# Substitutions in a nanobody designed against a DUF971 protein

The target is a DUF971 domain-containing protein from a Chloroflexota bacterium.

Target sequence: MMAAELGVENVELSAEGVTIHWTDGHTCFYTGKYLRINCACAECVEEWTNRKLLDPATIDANIMALDYLKIGRYALQFLWSDGHYTGIYPFTMLRMLCQHVDDEG

Starting nanobody, numbered sequentially along the chain: EVQLQESGGGLVQAGGSLRLSCAASGRTFIIDFMGWFRQAPGKEREFVAEIDWSDGSTYYADSVKGRFTISRDNAKNTVYLQMNSLKPEDTAVYYCAAYTLTGNYNLYWGQGTQVTVSS

Predicted structure:
């Protein structure tokens, strides 16, 4: 159980991507495209099948998170430069996405 | 899709109380959390309070802790915000929010209700 102690200390948005500083001292970096193509909202993922509705090839390589909002203590929402805003990213999902990038690197 | 409708806003004197309500309709079975945000003129929207729909646990922004209480009525798919000891700096449009964390990860907003606290 993540004992309510997993939290976000700071979020930095840039043209290169999103950097998250976690309260446990970990730091994660995500390119904008990587985060955007992993959006799990109803516009991007088919609810009952989990089939990806969003074609990653349609997302500009330079897509950028323009703003973010912390949703309680569990998630972030991003406003994307393509106008997309409906998805949220739970902290556990963000940490999992960070680990997968590290594992591939 | 989920639709949210706020009510209960109004004009109140500093030190007073108001109770906001937000009723959810549509595909309400997908809701995992409901909560409140607020936005004062010229400021960014900010988190106020949330309630976990499954276990009823609550979380508050520091600026309202001890003064505001979020509660729910699951049978009516309704969340409430009891606002006590109101201050002029609580003046804002208050937005209900619902979010899903199982299946799709979505955020839904209401249209907002105005709360004005006069000194």
């Amino acid at each position: 159980m993540m004992a309510a102690e997993l939290g976000v200390e700071n979020v930095e948005l840039s043209a290169e991507g999103v950097t998250i500083h976690w309260t446990d001292g970990h730091t994660c970096f995500y390119t904008g495209k990587y985060l955007r193509i992993n959006c799990a909202c109803a516009e991007c993922v088919e609810e009952w099948t989990n089939r990806k509705l969003l074609d990653p090839a349609t997302i500009d390589a330079n897509i950028m998170a323009l703003d973010y909002l912390k949703i309680g203590r569990y998630a972030l929402q991003f406003l994307w430069s393509d106008g997309h805003y409906t998805g949220i990213y739970p902290f556990t999902m963000l940490r999992m996405l960070c680990q997968h990038v590290d594992d591939e690197g | 899709e989920v639709q949210l409708q706020e009510s209960g806003g109004g004009l109140v004197q500093a030190g007073g109380s108001l109770r906001l309500s937000c009723a959810a309709s549509g595909r309400t079975f997908i809701i995992d959390f409901m909560g409140w945000f607020r936005q004062a003129p010229g400021k960014e929207r900010e988190f106020v309070a949330e309630i976990d729909w499954s276990d009823g646990s609550t979380y508050y922004a520091d600026s309202v802790k001890g003064r505001f209480t979020i509660s729910r009525d699951n049978a009516k798919n309704t969340v409430y915000l009891q606002m006590n000891s109101l201050k002029p700096e609580d003046t804002a449009v208050y937005y209900c929010a619902a979010y899903t964390l199982t299946g799709n990860y979505n955020l839904y907003w209401g249209q907002g209700t105005q709360v004005t606290v006069s000194s």

All structures and binding outcomes here are computed predictions, with no experimental measurements behind them.

## CDR3 and CDR1

The first mutant, Y99->R, replaces a CDR3 tyrosine that rests against target I71. This substitution is predicted to weaken binding greatly and is set aside. The nanobody can no longer be placed reliably, perhaps because a charged group suits this nonpolar spot poorly.

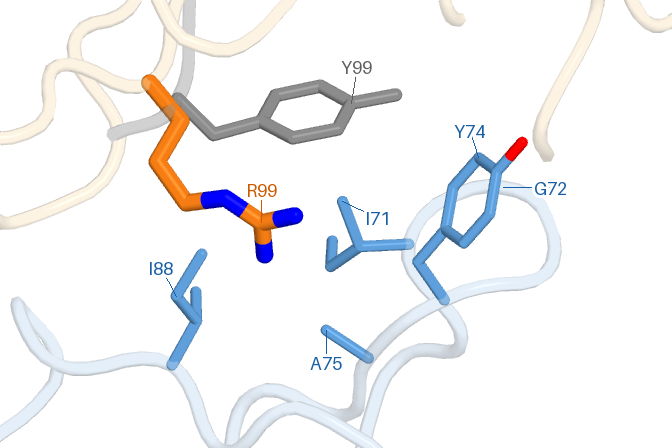
Y99->R overlaid on the earlier pose, with the old side chain gray, the new one orange, and target residues including I71 and I88 blue. The close-ups each come from a single predicted structure, whose polar contacts are dashed; a bond that most other predictions lack is treated as absent in the text.

G103->R/N104->V changes a CDR3 glycine with no stable contact and an asparagine that hydrogen-bonds to the backbone of target A40, C41 and V45. Our read is a gain in predicted affinity, and both substitutions are carried forward. Binder R103 lies against target E47 and W48, while V104 covers target C41, A42, V45 and E47. Added packing may outweigh the lost hydrogen bonds, though neither substitution can be credited alone.

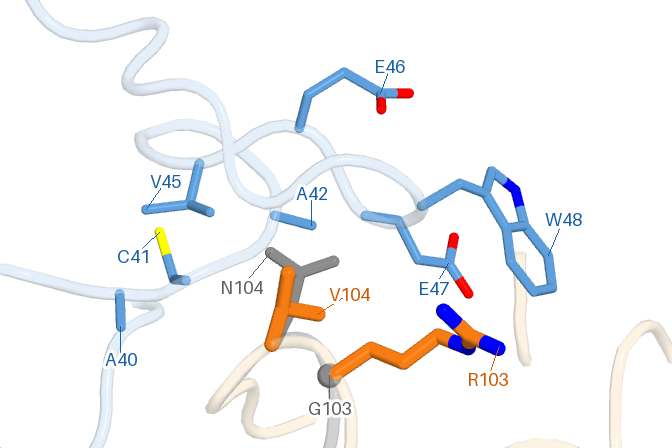
G103->R/N104->V beside target A40, C41, A42, V45, E47 and W48.

Y99->R is next made in this new background, again removing the ring that meets target I71. In the model, the variant looks like a far worse binder than the best design so far. Its placement is again uncertain, suggesting that the site needs an uncharged packing surface in either background.

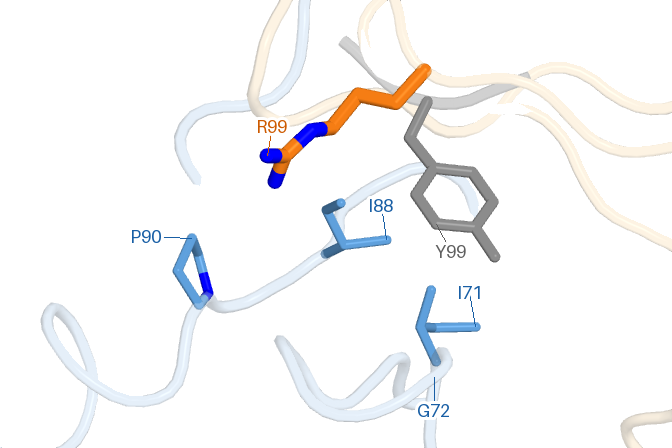
Y99->R with target I71, G72, I88 and P90.

R27->K/L107->D alters a CDR1 arginine salt-bridged to target E47 and a CDR3 leucine that contacts target Q77 and I88. The pair is expected to weaken binding severely, and no dependable bound arrangement emerges. Lysine keeps its predecessor's charge, so burying aspartate near target I88 seems the likelier cause, although the effects are not separated.

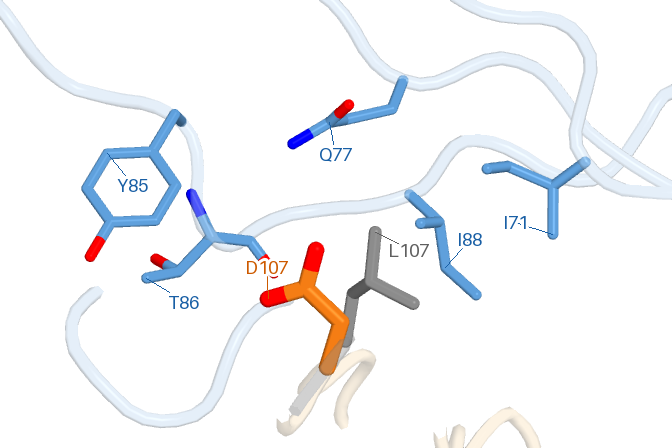
L107->D overlaid on the earlier pose, among target I71, Q77, Y85, T86 and I88.

T100->S/R103->G shortens a CDR3 threonine that grazes target I88 and removes the side chain lying against target E47 and W48. We read this as a loss in computed affinity. Binder S100 still grazes target I88, while G103 only brushes target N50. Framework-adjacent E50, in the binder's CDR2, gains contact with target G72, which apparently does not make up for the missing arginine.

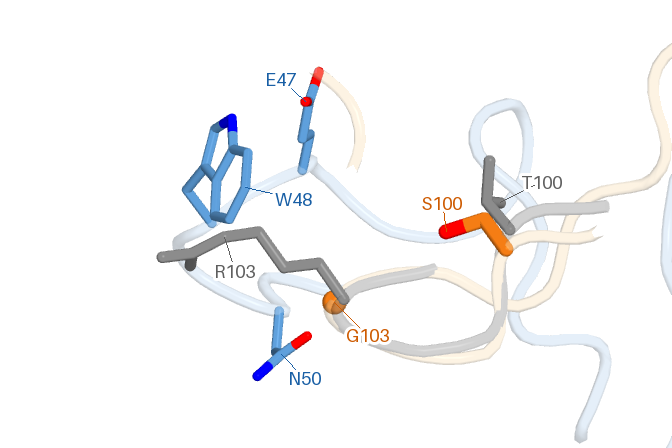
T100->S/R103->G with target E47, W48 and N50.

F29->Y/R103->Y replaces the same arginine, along with a CDR1 phenylalanine that just reaches target W48. The modelled variant looks weaker than the best design so far. Binder Y29 now settles against target W48, but Y103 only skims target E47 and N50. Arginine's flexible reach and positive charge may suit this acidic spot better than tyrosine or glycine, though neither was compared with it in isolation.

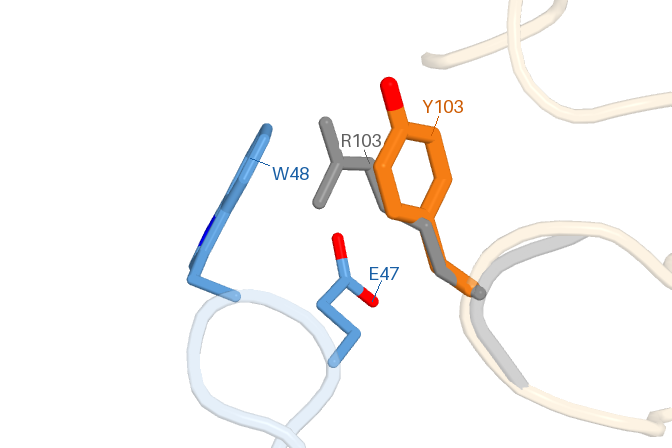
R103->Y beside target E47 and W48.

## Aromatic contacts in CDR1 and CDR2

F33->L/Y59->V exchanges a CDR1 ring touching target Y74 and a CDR2 ring covering target G72 and R73. Together the substitutions are predicted to weaken binding sharply. The complex is too uncertain to assign contacts. Smaller aliphatic groups may fail to replace these broad surfaces, but either substitution could be responsible.

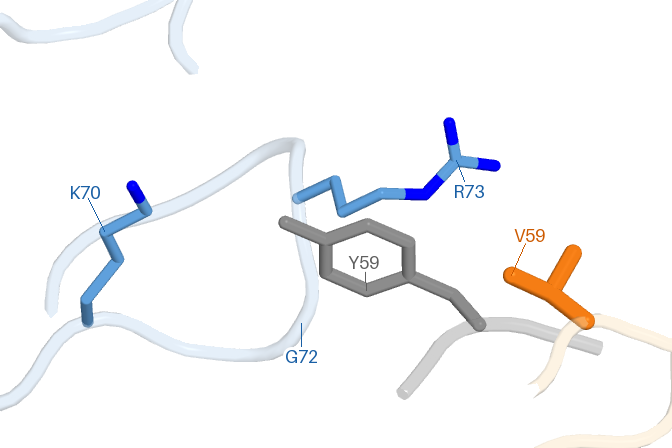
Y59->V near target K70, G72 and R73.

## The far end of CDR3 and the CDR1 salt bridge

N106->T changes a CDR3 residue that touches target C41 and hydrogen-bonds to the backbone of target A42. The prediction points to a gain in affinity, and the substitution is kept. Threonine preserves these interactions, while binder E50 loses its packing against target Y74. The contacts do not explain the gain, although a β-branched side chain might steady the loop.

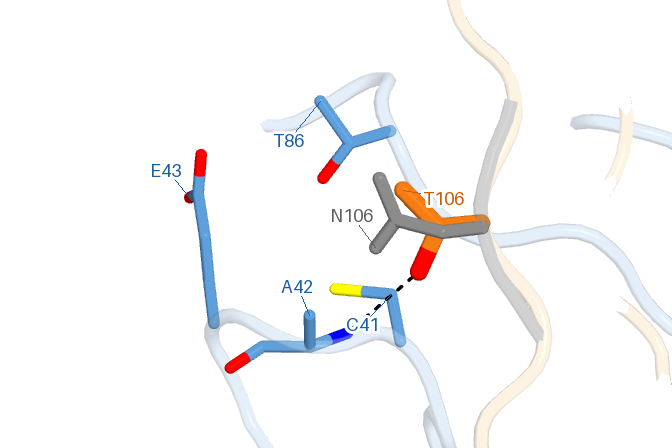
N106->T with target C41, A42, E43 and T86.

L107->I reshapes the side chain against target Q77 and I88, at a position whose backbone hydrogen-bonds to that of target T86. The variant is modelled as a better binder than the best design so far and takes its place. Isoleucine retains these contacts and adds packing against target I71 and T86, and binder T106 now meets target T86 too. Branching closer to the backbone probably fills this space more snugly.

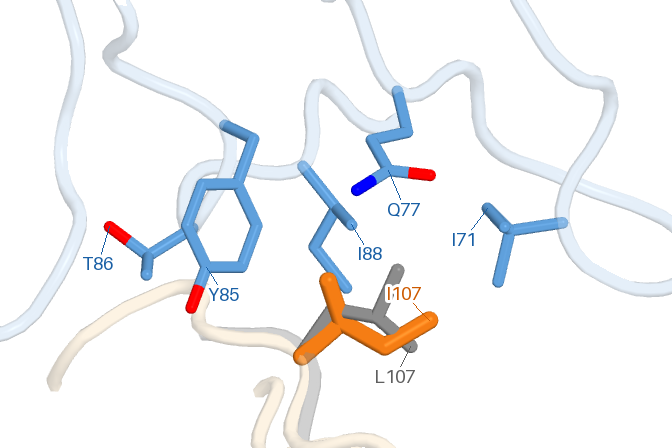
L107->I among target I71, Q77, Y85, T86 and I88.

R27->L replaces the CDR1 arginine paired with target E47. This substitution is computed to weaken binding. Leucine finds no lasting contact, and binder T106 slips away from target T86. Loss of the salt bridge is the simplest explanation.

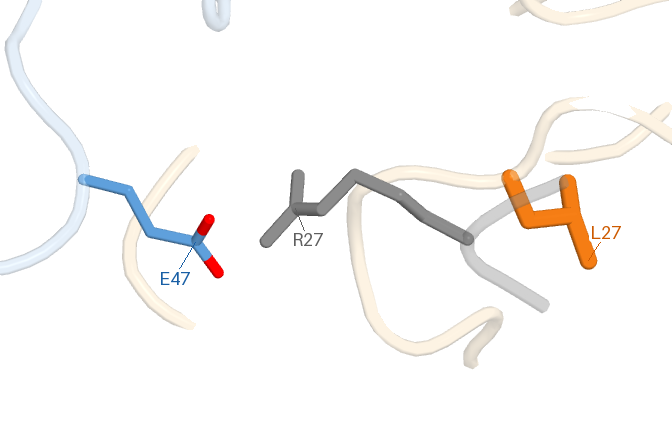
R27->L with target E47.

Y105->S removes a CDR3 ring nestled against target A40, I88, P90 and M93. Our read is a large loss in predicted affinity. Serine keeps the backbone hydrogen bonds to target A40 and I88 but loses packing with target A40 and M93. Binder T106 and I107 also part from target T86 and Q77, respectively, so the ring may both fill its site and position its neighbours.

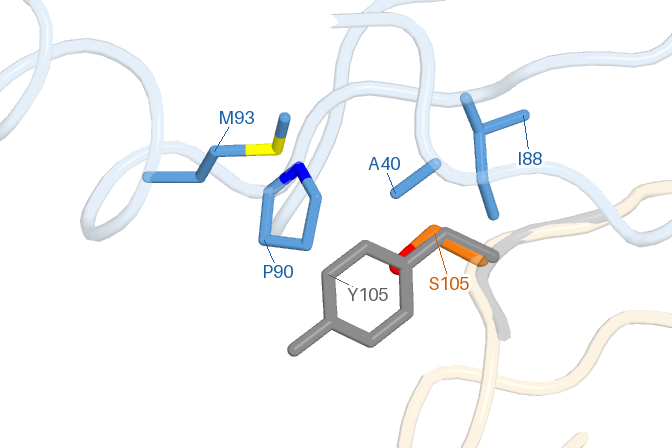
Y105->S with target A40, I88, P90 and M93.

I107->V trims a carbon from the side chain contacting target I71, Q77, T86 and I88. In the prediction, this variant binds less well than the best design so far. Valine holds the backbone hydrogen bond but gives up packing with target I71 and T86. Taken with leucine, this suggests that the site rewards length and β-branching together.

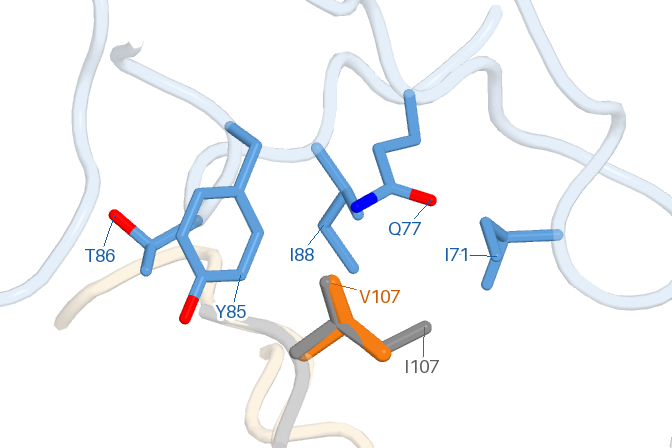
I107->V among target I71, Q77, Y85, T86 and I88.

T106->I replaces the threonine that touches target C41 and T86 and hydrogen-bonds to the target backbone at A42. Binding is expected to weaken greatly. Isoleucine lies against the same residues without the hydrogen bond, and binder V104 and I107 lose packing with target V45 and T86, respectively. A small polar side chain, such as threonine or asparagine, seems to matter more here than branching alone.

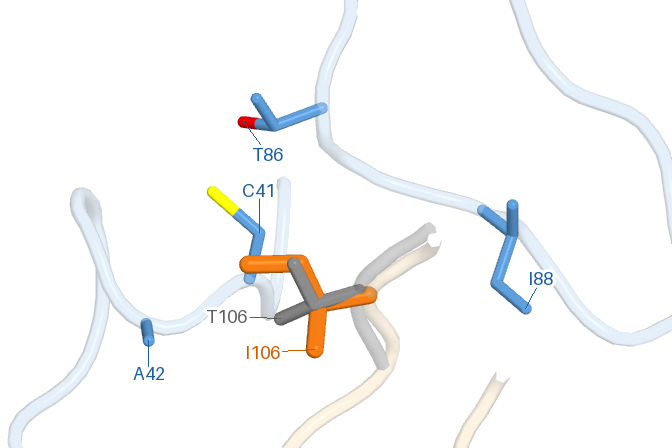
T106->I with target C41, A42, T86 and I88.

V104->R/Y105->S changes the valine covering target C41, A42, V45 and E47, and again removes the ring that reaches target M93. We read the pair as a loss in modelled affinity. Binder R104 keeps the valine's contacts and adds a salt bridge to target E47 and hydrogen bonds to the target backbone at A42 and V45. Binder S105 again lacks the ring's reach. The drop is smaller than for Y105->S alone, so arginine may partly compensate, but it is untested by itself.

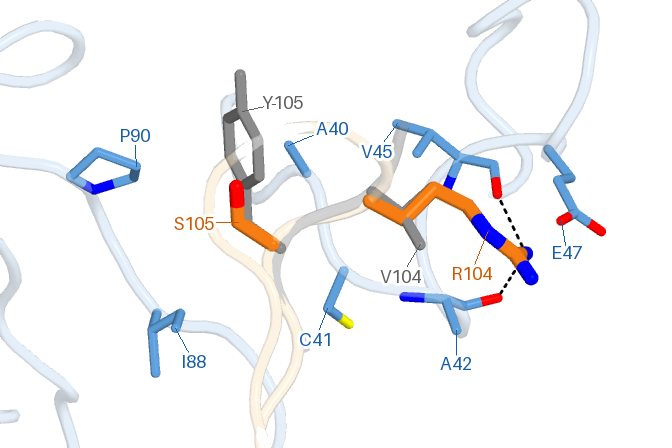
V104->R/Y105->S with target A40, A42, V45, E47, I88 and P90.

## CDR2 against target G72 and R73

Y59->Q replaces the CDR2 tyrosine lying over target G72 and R73. The computed variant looks like a worse binder than the best design so far. Glutamine only brushes target R73. New contacts from binder E50 to target Y74 and from binder W109 to target Q77 apparently cannot offset the lost ring.

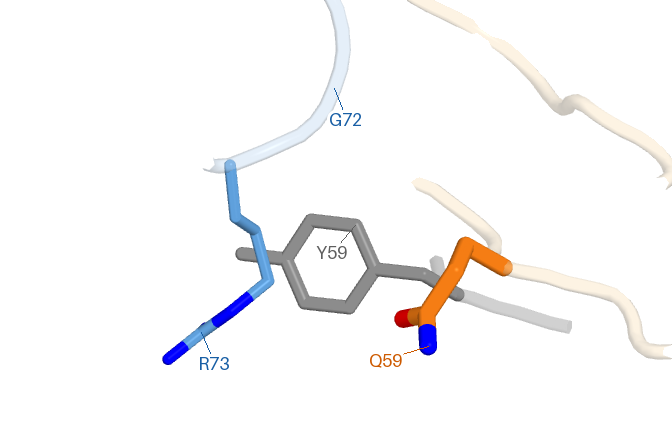
Y59->Q beside target G72 and R73.

I30->L/Y59->D changes that tyrosine together with a CDR1 isoleucine in marginal contact with target E47. The substitutions are predicted to weaken binding. Binder L30 stays marginal, D59 forms a salt bridge with target R73, and binder E50 and Y60 gain hydrogen bonds to target Y74 and R73, respectively. In line with the valine and glutamine mutants, a flat ring at position 59 seems worth more than these polar additions.

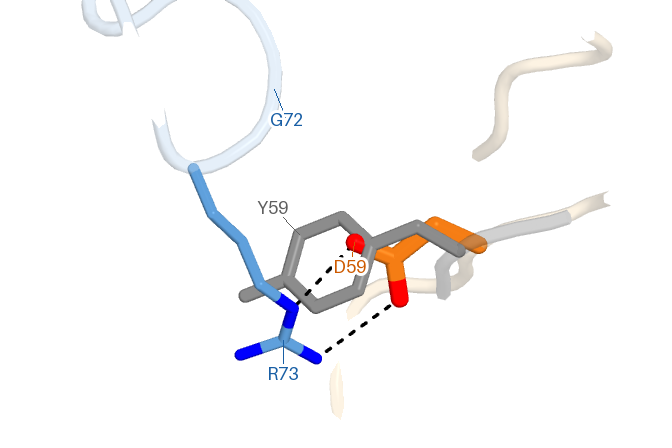
Y59->D beside target G72 and R73.

## The whole interface

The best design overall carries G103->R/N104->V/N106->T/L107->I. It is predicted to bind far better than the starting nanobody, and its interface is modelled with confidence.

Final sequence: EVQLQESGGGLVQAGGSLRLSCAASGRTFIIDFMGWFRQAPGKEREFVAEIDWSDGSTYYADSVKGRFTISRDNAKNTVYLQMNSLKPEDTAVYYCAAYTLTRVYTIYWGQGTQVTVSS

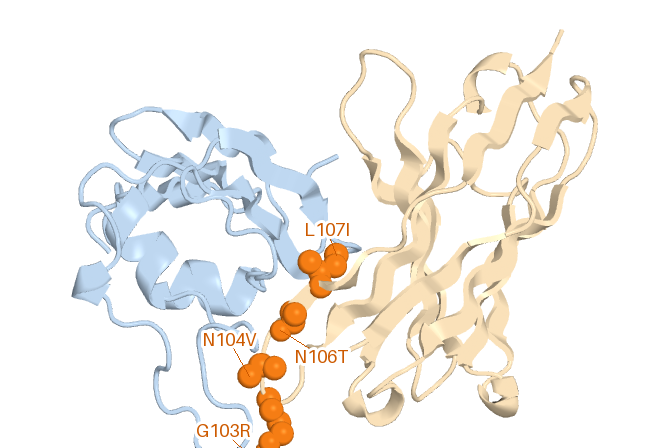
The final complex, with the target pale blue, the binder pale orange, and side chains that differ from the start as orange spheres.

The predictions favor a binder whose CDR3 hydrogen-bonds to the target backbone and fits closely around it. Binder positions 99 and 105 do best with tyrosine, against the nonpolar surface formed by target I71, I88, P90 and M93. Binder position 106 prefers a small hydrogen-bonding threonine, and 107 the shape and reach of isoleucine. Near target E47 and W48, the models favor binder R27 and the R103/V104 pair, while binder Y59 supplies an aromatic face for target G72 and R73. Framework residues F37, F47 and W109 of the binder add packing but were not varied.

The predictions disfavor arginine at binder position 99, probably a negative charge at 107, a bulky nonpolar group at 106, and loss of the positive charge at 27. They also argue against giving up the rings at 59 and 105, even when new salt bridges or hydrogen bonds form in exchange.